Client: The target is a DUF1476 domain-containing protein from Hirschia: MKQLQARARAEEGSYVNKQTSEFLVQARSLRQLGEWAAKELMGEGAPGVAVYAEALVRSGIAGNDAFKNVEDDLRLAGREDCSVEVTSRFQKILDEARQNVG

The starting nanobody is: QVQLQESGGGLVQAGDSLRLSCAASGRTSSIYAMGWFRQAPGKEREFVAASLSIGFYADSVKGRFTISRNNAKNTVYLQMNSLKPEDTAVYYCVAAAAGTKLGNLTPEEYDYWGQGTQVTVSS

Predicted complex (target, then binder):
């Protein structure tokens, strides 16, 4: 009983640290996705890139589908059939961010 | 070829809220982005907010203003909360055609402009 409770408490602490780390990874990854999308929408080197990226992060934190937001925006800009590209881009960003969590 | 008509401006006191509307008519199928610029007396036009599927904002209004868009009606709304005297300006509805790059957040990037609606915030 005592050893089981100690192990459970240690795993619970590890789980909380992983949840916090994953939240930060996902938020950072979402901001980078927003920066990429904004460059496609607004042009490279543009002051609006950071503004769009922050808006995308806020949308995702609010519970909206930020992935769909980016796809919808790209489609409005004339980029049809962008869903594979958006998915691939986000997965690459996420993989790189997870490599740096450690 | 696209006309923009603003409504909802007026005189309010600091702390009040106001909602601006802008309806687009004409060849609206090519509209990519809709948004708002404002011009205070003696100042240059400044970016306020723009809407694609999400809204994005100038730092001076972030957290107080909310832009929303109804694509079926080609209408954009600006909900302005916690208004301050420094928000006093003519507010212009703007729109840009698909393919336009908007990254500098400058008036030159928007193809279509409304006539403007006056918002006055007294202290």
């Amino acid at each position: 009983m005592k050893q089981l409770q100690a192990r459970a408490r240690a795993e619970e602490g590890s789980y909380v640290n992983k949840q916090t780390s994953e939240f930060l990874v996902q938020a950072r990854s979402l901001r980078q996705l927003g920066e990429w999308a904004a460059k496609e929408l607004m042009g490279e080197g543009a002051p609006g890139v950071a503004v769009y990226a922050e808006a995308l992060v806020r949308s995702g934190i609010a519970g909206n589908d930020a992935f769909k937001n980016v796809e919808d925006d790209l489609r409005l800009a004339g980029r049809e059939d962008c869903s594979v590209e958006v998915t691939s881009r986000f997965q690459k960003i996420l993989d790189e961010a997870r490599q740096n969590v450690g | 070829q696209v006309q923009l008509q603003e409504s909802g401006g007026g005189l309010v006191q600091a702390g009040d809220s106001l909602r601006l509307s802008c309806a687009a008519s004409g060849r609206t199928s090519s509209i990519y982005a809709m948004g708002w610029f404002r011009q205070a007396p003696g100042k240059e036009r400044e970016f306020v907010a723009a809407s694609l599927s999400i809204g994005f904002y100038a730092d001076s209004v972030k957290g107080r203003f909310t832009i929303s868009r109804n694509n079926a009606k080609n209408t954009v709304y600006l909900q302005m909360n916690s208004l301050k005297p420094e928000d006093t300006a003519v507010y212009y509805c703007v729109a840009a055609a698909a393919g336009t790059k908007l990254g500098n957040l400058t008036p030159e990037e928007y193809d279509y402009w409304g006539q403007g609606t006056q918002v006055t915030v007294s202290s």

Consultant: All structures and binding outcomes here are computed predictions, not measurements.

Client: Numbering each chain sequentially, does Leu105Tyr in the binder's CDR3 make it bind better?

Consultant: No, predicted binding stays about the same. Leucine rests against target Gly48, while tyrosine lies on neighbouring Pro47. Binder Ser53 gains packing on target Asn69, and binder Lys62 loses its salt bridge to target Glu54. These changes may offset each other. The starting design remains the baseline.

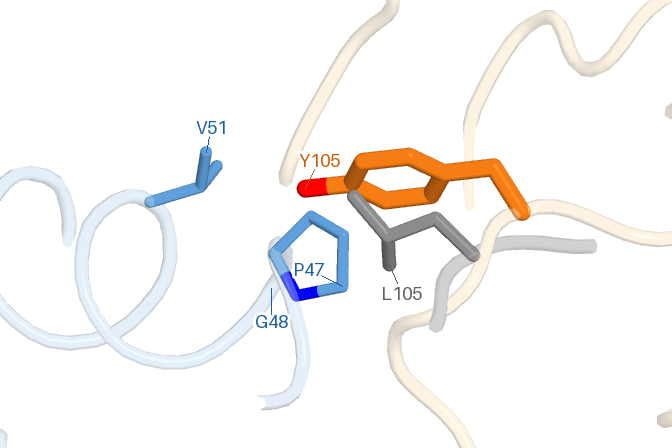
Leu105Tyr, with the old side chain gray, the new one orange, and target Pro47, Gly48 and Val51 blue. Only one of the repeated predictions is pictured each time, with dashes for its possible hydrogen bonds; a bond that most other predictions lack is treated as absent in the text.

Client: Is Ser53Arg, in CDR2, a favourable swap?

Consultant: No, it is predicted to be unfavourable. Serine hydrogen-bonds to the backbone of target Asn69 and holds target Asp73 through both side chain and backbone. The mutant cannot be placed reliably. Arginine might seem a good partner for aspartate, but is probably too long to replace a small hydroxyl group.

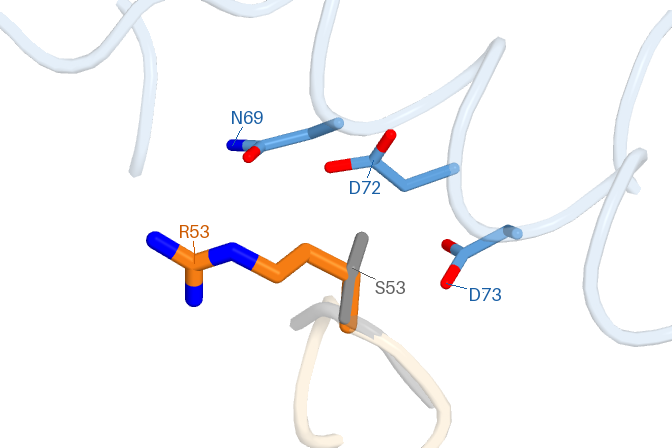
Ser53Arg beside target Asn69, Asp72 and Asp73.

Client: Would Ala98Gly, in CDR3, be worth keeping?

Consultant: Not especially; modelled binding barely changes. Both residues only graze target Leu76, so alanine's methyl group appears to contribute little here. The baseline stands.

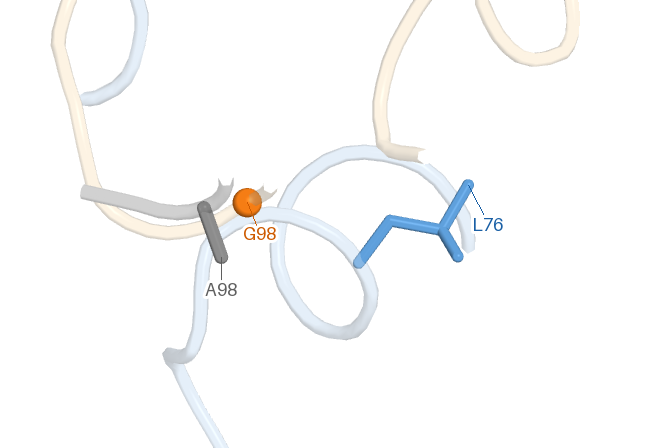
Ala98Gly beside target Leu76.

Client: Does Tyr32Val, in CDR1, improve binding?

Consultant: No, computed binding is about level, so tyrosine stays. Its ring covers target Leu41, Leu76 and Ala77, whereas valine reaches only Leu76. Binder Leu105 picks up target Pro47, and binder Lys101 loses a hydrogen bond to the backbone of target Glu40. The ring's wider reach seems dispensable.

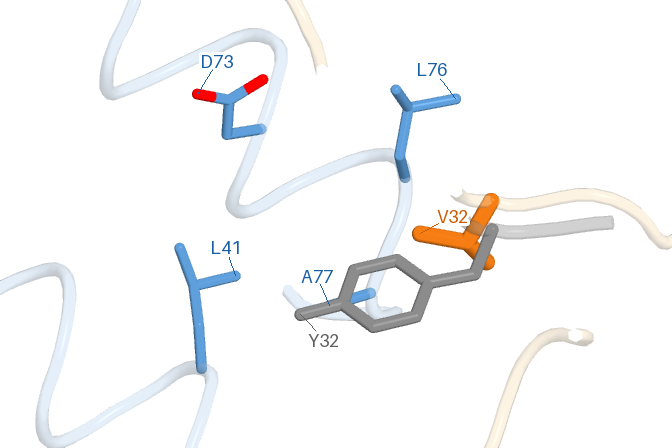
Tyr32Val with target Leu41, Asp73, Leu76 and Ala77.

Client: Is Leu52Trp, in CDR2, a favourable change?

Consultant: No, the prediction is unfavourable. Leucine sits against target Tyr52 and Asp73, while the mutant has no dependable placement. Tryptophan is also hydrophobic, but its double ring may need more room than this spot offers.

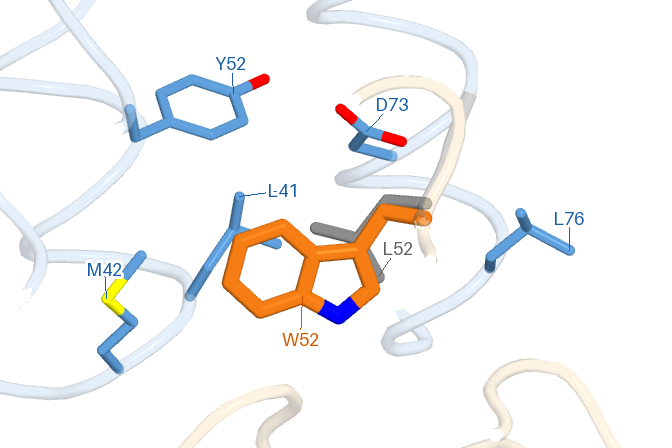
Leu52Trp among target Leu41, Met42, Tyr52, Asp73 and Leu76.

Client: Would Leu52Gln be worth adopting?

Consultant: No, predicted binding declines sharply. Leucine's packing on target Tyr52 and Asp73 gives way to an uncertain arrangement. Glutamine is similar in size but polar, which suggests this position needs hydrophobic character as well as fit.

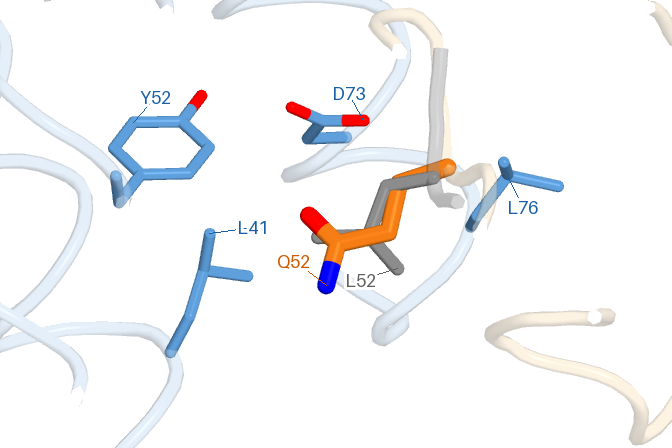
Leu52Gln among target Leu41, Tyr52, Asp73 and Leu76.

Client: Does the CDR2 double mutant Leu52Ile/Ile54Asn bind better?

Consultant: Yes, predicted binding goes up, and this becomes the baseline. Binder Ile52 keeps contact with target Asp73 and trades target Tyr52 for the aliphatic Leu41 and Leu76. Binder position 54 gives up packing on target Tyr52, Ala55, Leu56 and Asn69 for a hydrogen bond to Asn69.

Elsewhere, binder Ala98 meets target Ala77, and binder Leu102 gains packing and a backbone hydrogen bond with target Met42, while binder Lys101 loses its bond to target Glu40. Since the swaps arrive together, neither can take the credit alone.

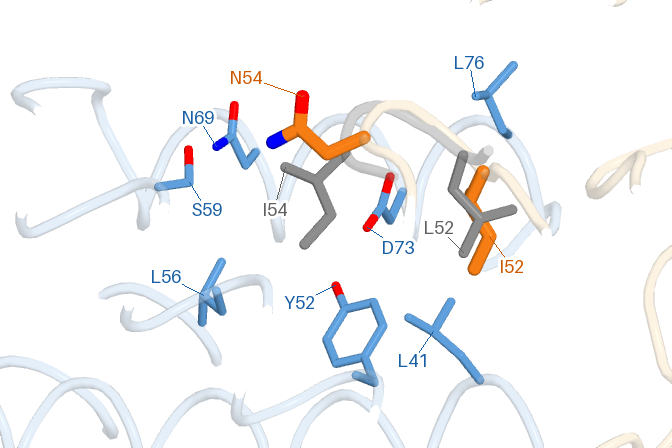
Leu52Ile/Ile54Asn with target Leu41, Tyr52, Leu56, Asn69, Asp73 and Leu76.

Client: Is Leu105Pro favourable on that baseline?

Consultant: No, it is predicted to be strongly unfavourable. Binder Leu105 now lies across target Pro47, Gly48 and Val51, at the start of a helix. The mutant's position is unresolved. Proline offers less reach and restricts the backbone, either of which could unsettle CDR3.

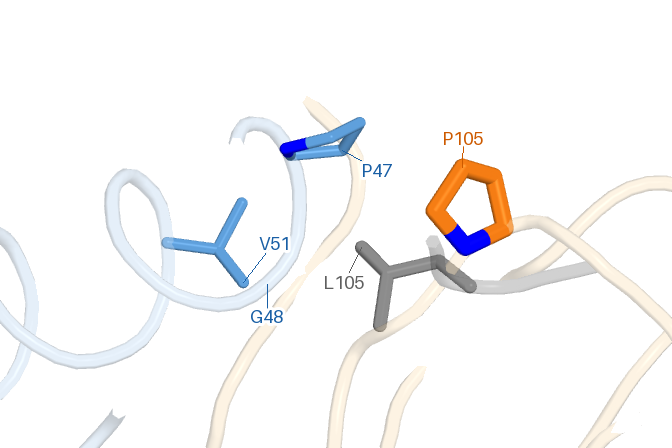
Leu105Pro laid onto the earlier design's pose, with target Pro47, Gly48 and Val51.

Client: Would Leu105Gly be worth keeping?

Consultant: No, expected binding falls steeply, and no trustworthy arrangement emerges. Glycine has no side chain to cover target Pro47, Gly48 and Val51, and it loosens the loop. Given the earlier tolerance of tyrosine, this position seems to need a sizeable nonpolar surface.

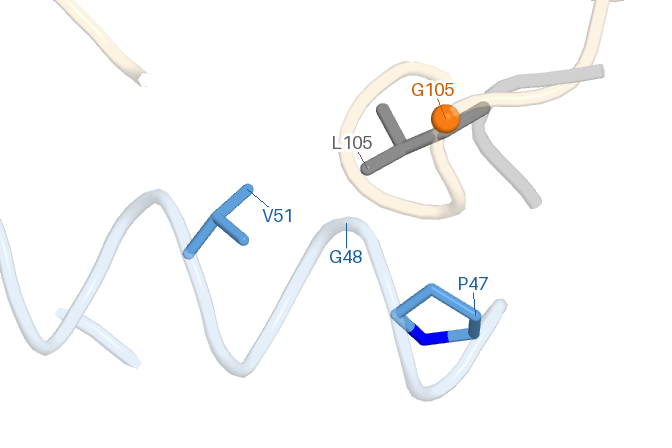
Leu105Gly superimposed on the earlier design's pose, with target Pro47, Gly48 and Val51.

Client: Does Gly103Asp, also in CDR3, strengthen binding?

Consultant: No, it is predicted to bind far worse. Glycine's backbone hydrogen-bonds to the backbones of target Met42 and Gly48, while the mutant's contacts are uncertain. Such a close approach probably leaves little space for a side chain, particularly a charged one.

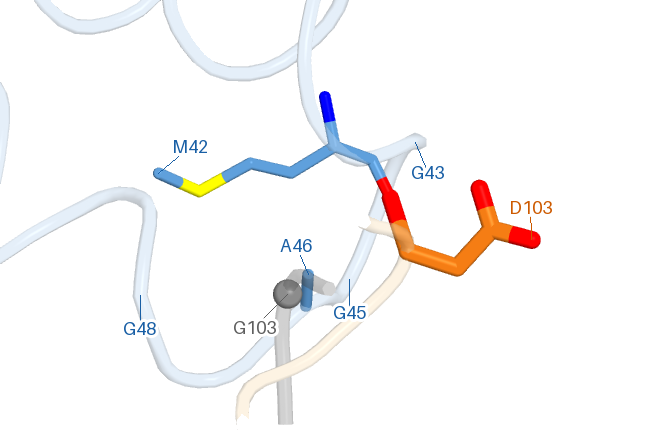
Gly103Asp near target Met42, Gly43, Gly45, Ala46 and Gly48.

Client: Is the neighbouring swap Leu102Phe favourable?

Consultant: No, the computed effect is very unfavourable. Leucine touches target Met42 and shares a backbone hydrogen bond with it. The mutant cannot be positioned with confidence, so I can only infer that a rigid ring disturbs how the loop sits.

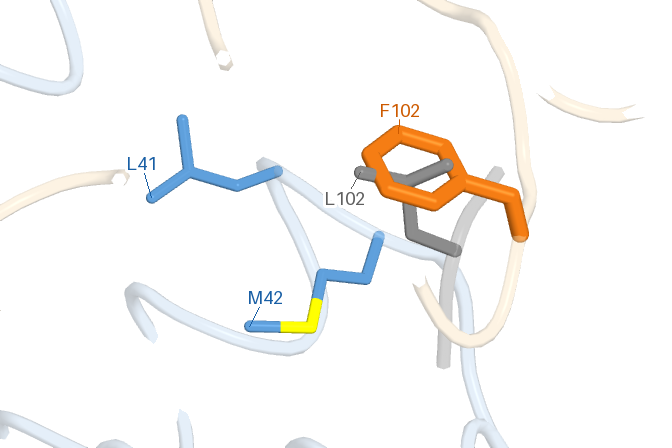
Leu102Phe beside target Leu41 and Met42.

Client: Back in CDR2, would Ser53Thr be worth adopting?

Consultant: Yes, predicted binding improves greatly, making this the new baseline. Threonine preserves serine's side-chain and backbone hydrogen bonds to target Asp73 and adds packing against target Asn69. Binder Asn54 also gains packing and a hydrogen bond with target Tyr52.

There are losses: binder Tyr32 and Leu102 give up hydrogen bonds to the backbones of target Leu41 and Met42, respectively, and binder Ala98 leaves target Ala77. Keeping the hydroxyl while adding a methyl group may seat CDR2 well enough to outweigh them.

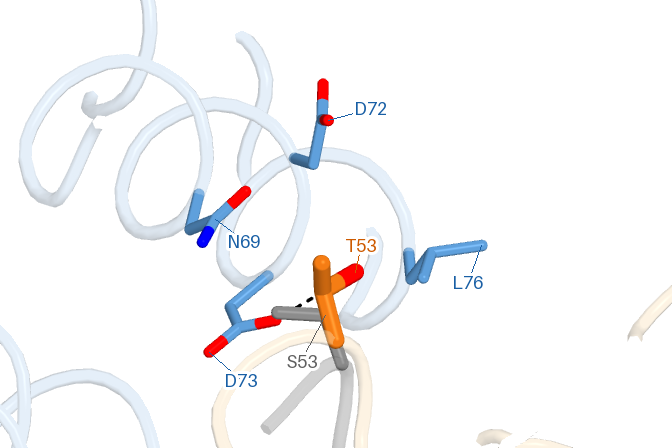
Ser53Thr with target Asn69, Asp72, Asp73 and Leu76.

Client: Does Asn54Leu make it bind better?

Consultant: Yes, modelled binding rises, and the swap joins the baseline. Asparagine hydrogen-bonds to target Tyr52, Asn69 and Asp73 and rests against the first two. Leucine loses those side-chain bonds but keeps the packing and a backbone bond to Asp73, and also reaches target Ala55 and Leu56. Binder Thr53 loses its packing on target Asn69. Covering this largely hydrophobic patch appears more valuable than making polar bonds that compete with water.

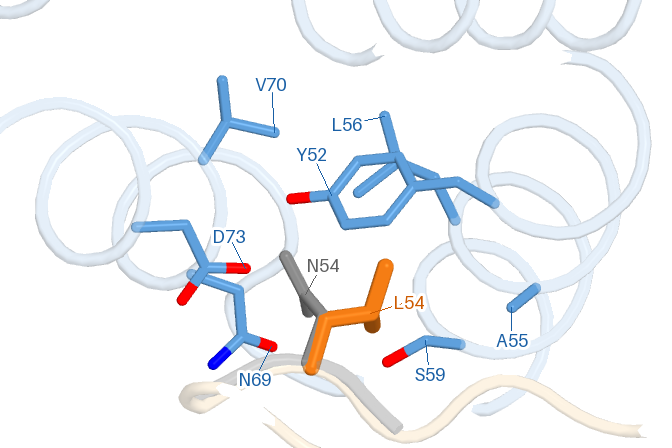
Asn54Leu among target Tyr52, Ala55, Leu56, Asn69 and Asp73.

Client: Is Leu102Tyr, in CDR3, a favourable change?

Consultant: No, it is predicted to be highly unfavourable. Leucine now only brushes target Met42, and tyrosine lightly touches target Leu41 and Met42. Binder Leu105 loses contact with target Val51, but these small differences hardly explain so large a drop. Both aromatic swaps here fare badly, perhaps through an effect on loop shape.

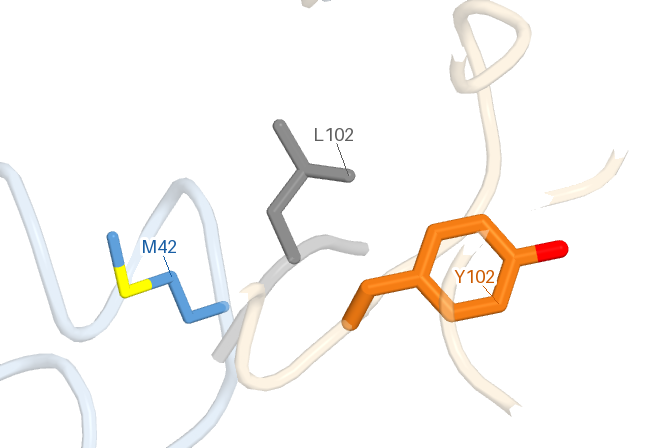
Leu102Tyr beside target Met42.

Client: Would Leu54Phe/Gly103Phe, spanning CDR2 and CDR3, be worth keeping?

Consultant: No, computed binding declines severely, and the mutant has no reliable placement. In the baseline, leucine fits against target Tyr52, Ala55, Leu56 and Asn69, and glycine bonds to the backbone of target Gly48. Either ring could cause crowding. Gly103Asp casts suspicion on the glycine swap, but the two effects cannot be separated.

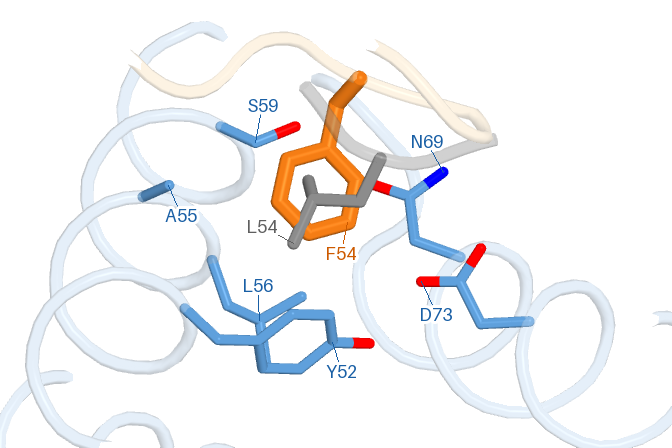
Leu54Phe among target Tyr52, Ala55, Leu56, Ser59, Asn69 and Asp73.

Client: Does Phe56Val, in CDR2, improve binding?

Consultant: No, predicted binding is much weaker. Phenylalanine spans target Met42, Val51 and Tyr52, while valine retains the latter two and loses Met42. The ring's breadth probably lets it bridge a hydrophobic surface that valine only partly covers.

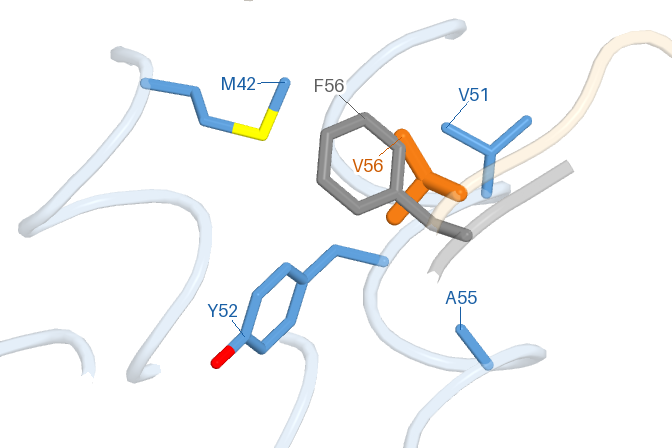
Phe56Val with target Met42, Val51, Tyr52 and Ala55.

Client: Which design comes out best overall?

Consultant: The one carrying Leu52Ile/Ser53Thr/Ile54Leu relative to the start. It is predicted to bind far better than the starting nanobody, with a confidently modelled interface. Its sequence is: QVQLQESGGGLVQAGDSLRLSCAASGRTSSIYAMGWFRQAPGKEREFVAASITLGFYADSVKGRFTISRNNAKNTVYLQMNSLKPEDTAVYYCVAAAAGTKLGNLTPEEYDYWGQGTQVTVSS

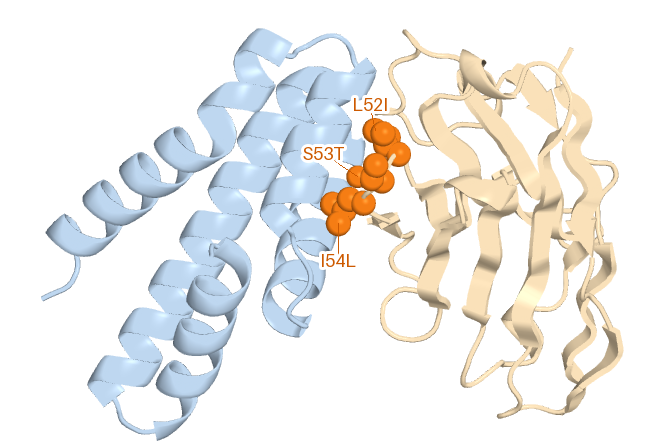
The whole final complex, with the target pale blue, the binder pale orange, and side chains that differ from the start as orange spheres.

Client: What does this target want from a binder?

Consultant: The predictions favour a CDR2 that surrounds a polar anchor with hydrophobic packing. Binder position 53 suits a small hydroxyl residue, preferably threonine, bonded to target Asp73. Medium aliphatic side chains flank it: binder Ile52 against target Leu41 and Leu76, and binder Leu54 against target Tyr52, Ala55 and Leu56. Binder Phe56 supplies a ring that reaches target Met42.

In CDR3, they favour glycine at 103 for backbone bonding to target Gly48, leucine at 102, and a substantial side chain such as leucine at 105. Binder positions 32 and 98 tolerate the smaller residues tried.

They argue against tryptophan or glutamine at binder position 52, arginine at 53, valine at 56, aromatic rings at 102, adding a side chain at 103, and proline or glycine at 105.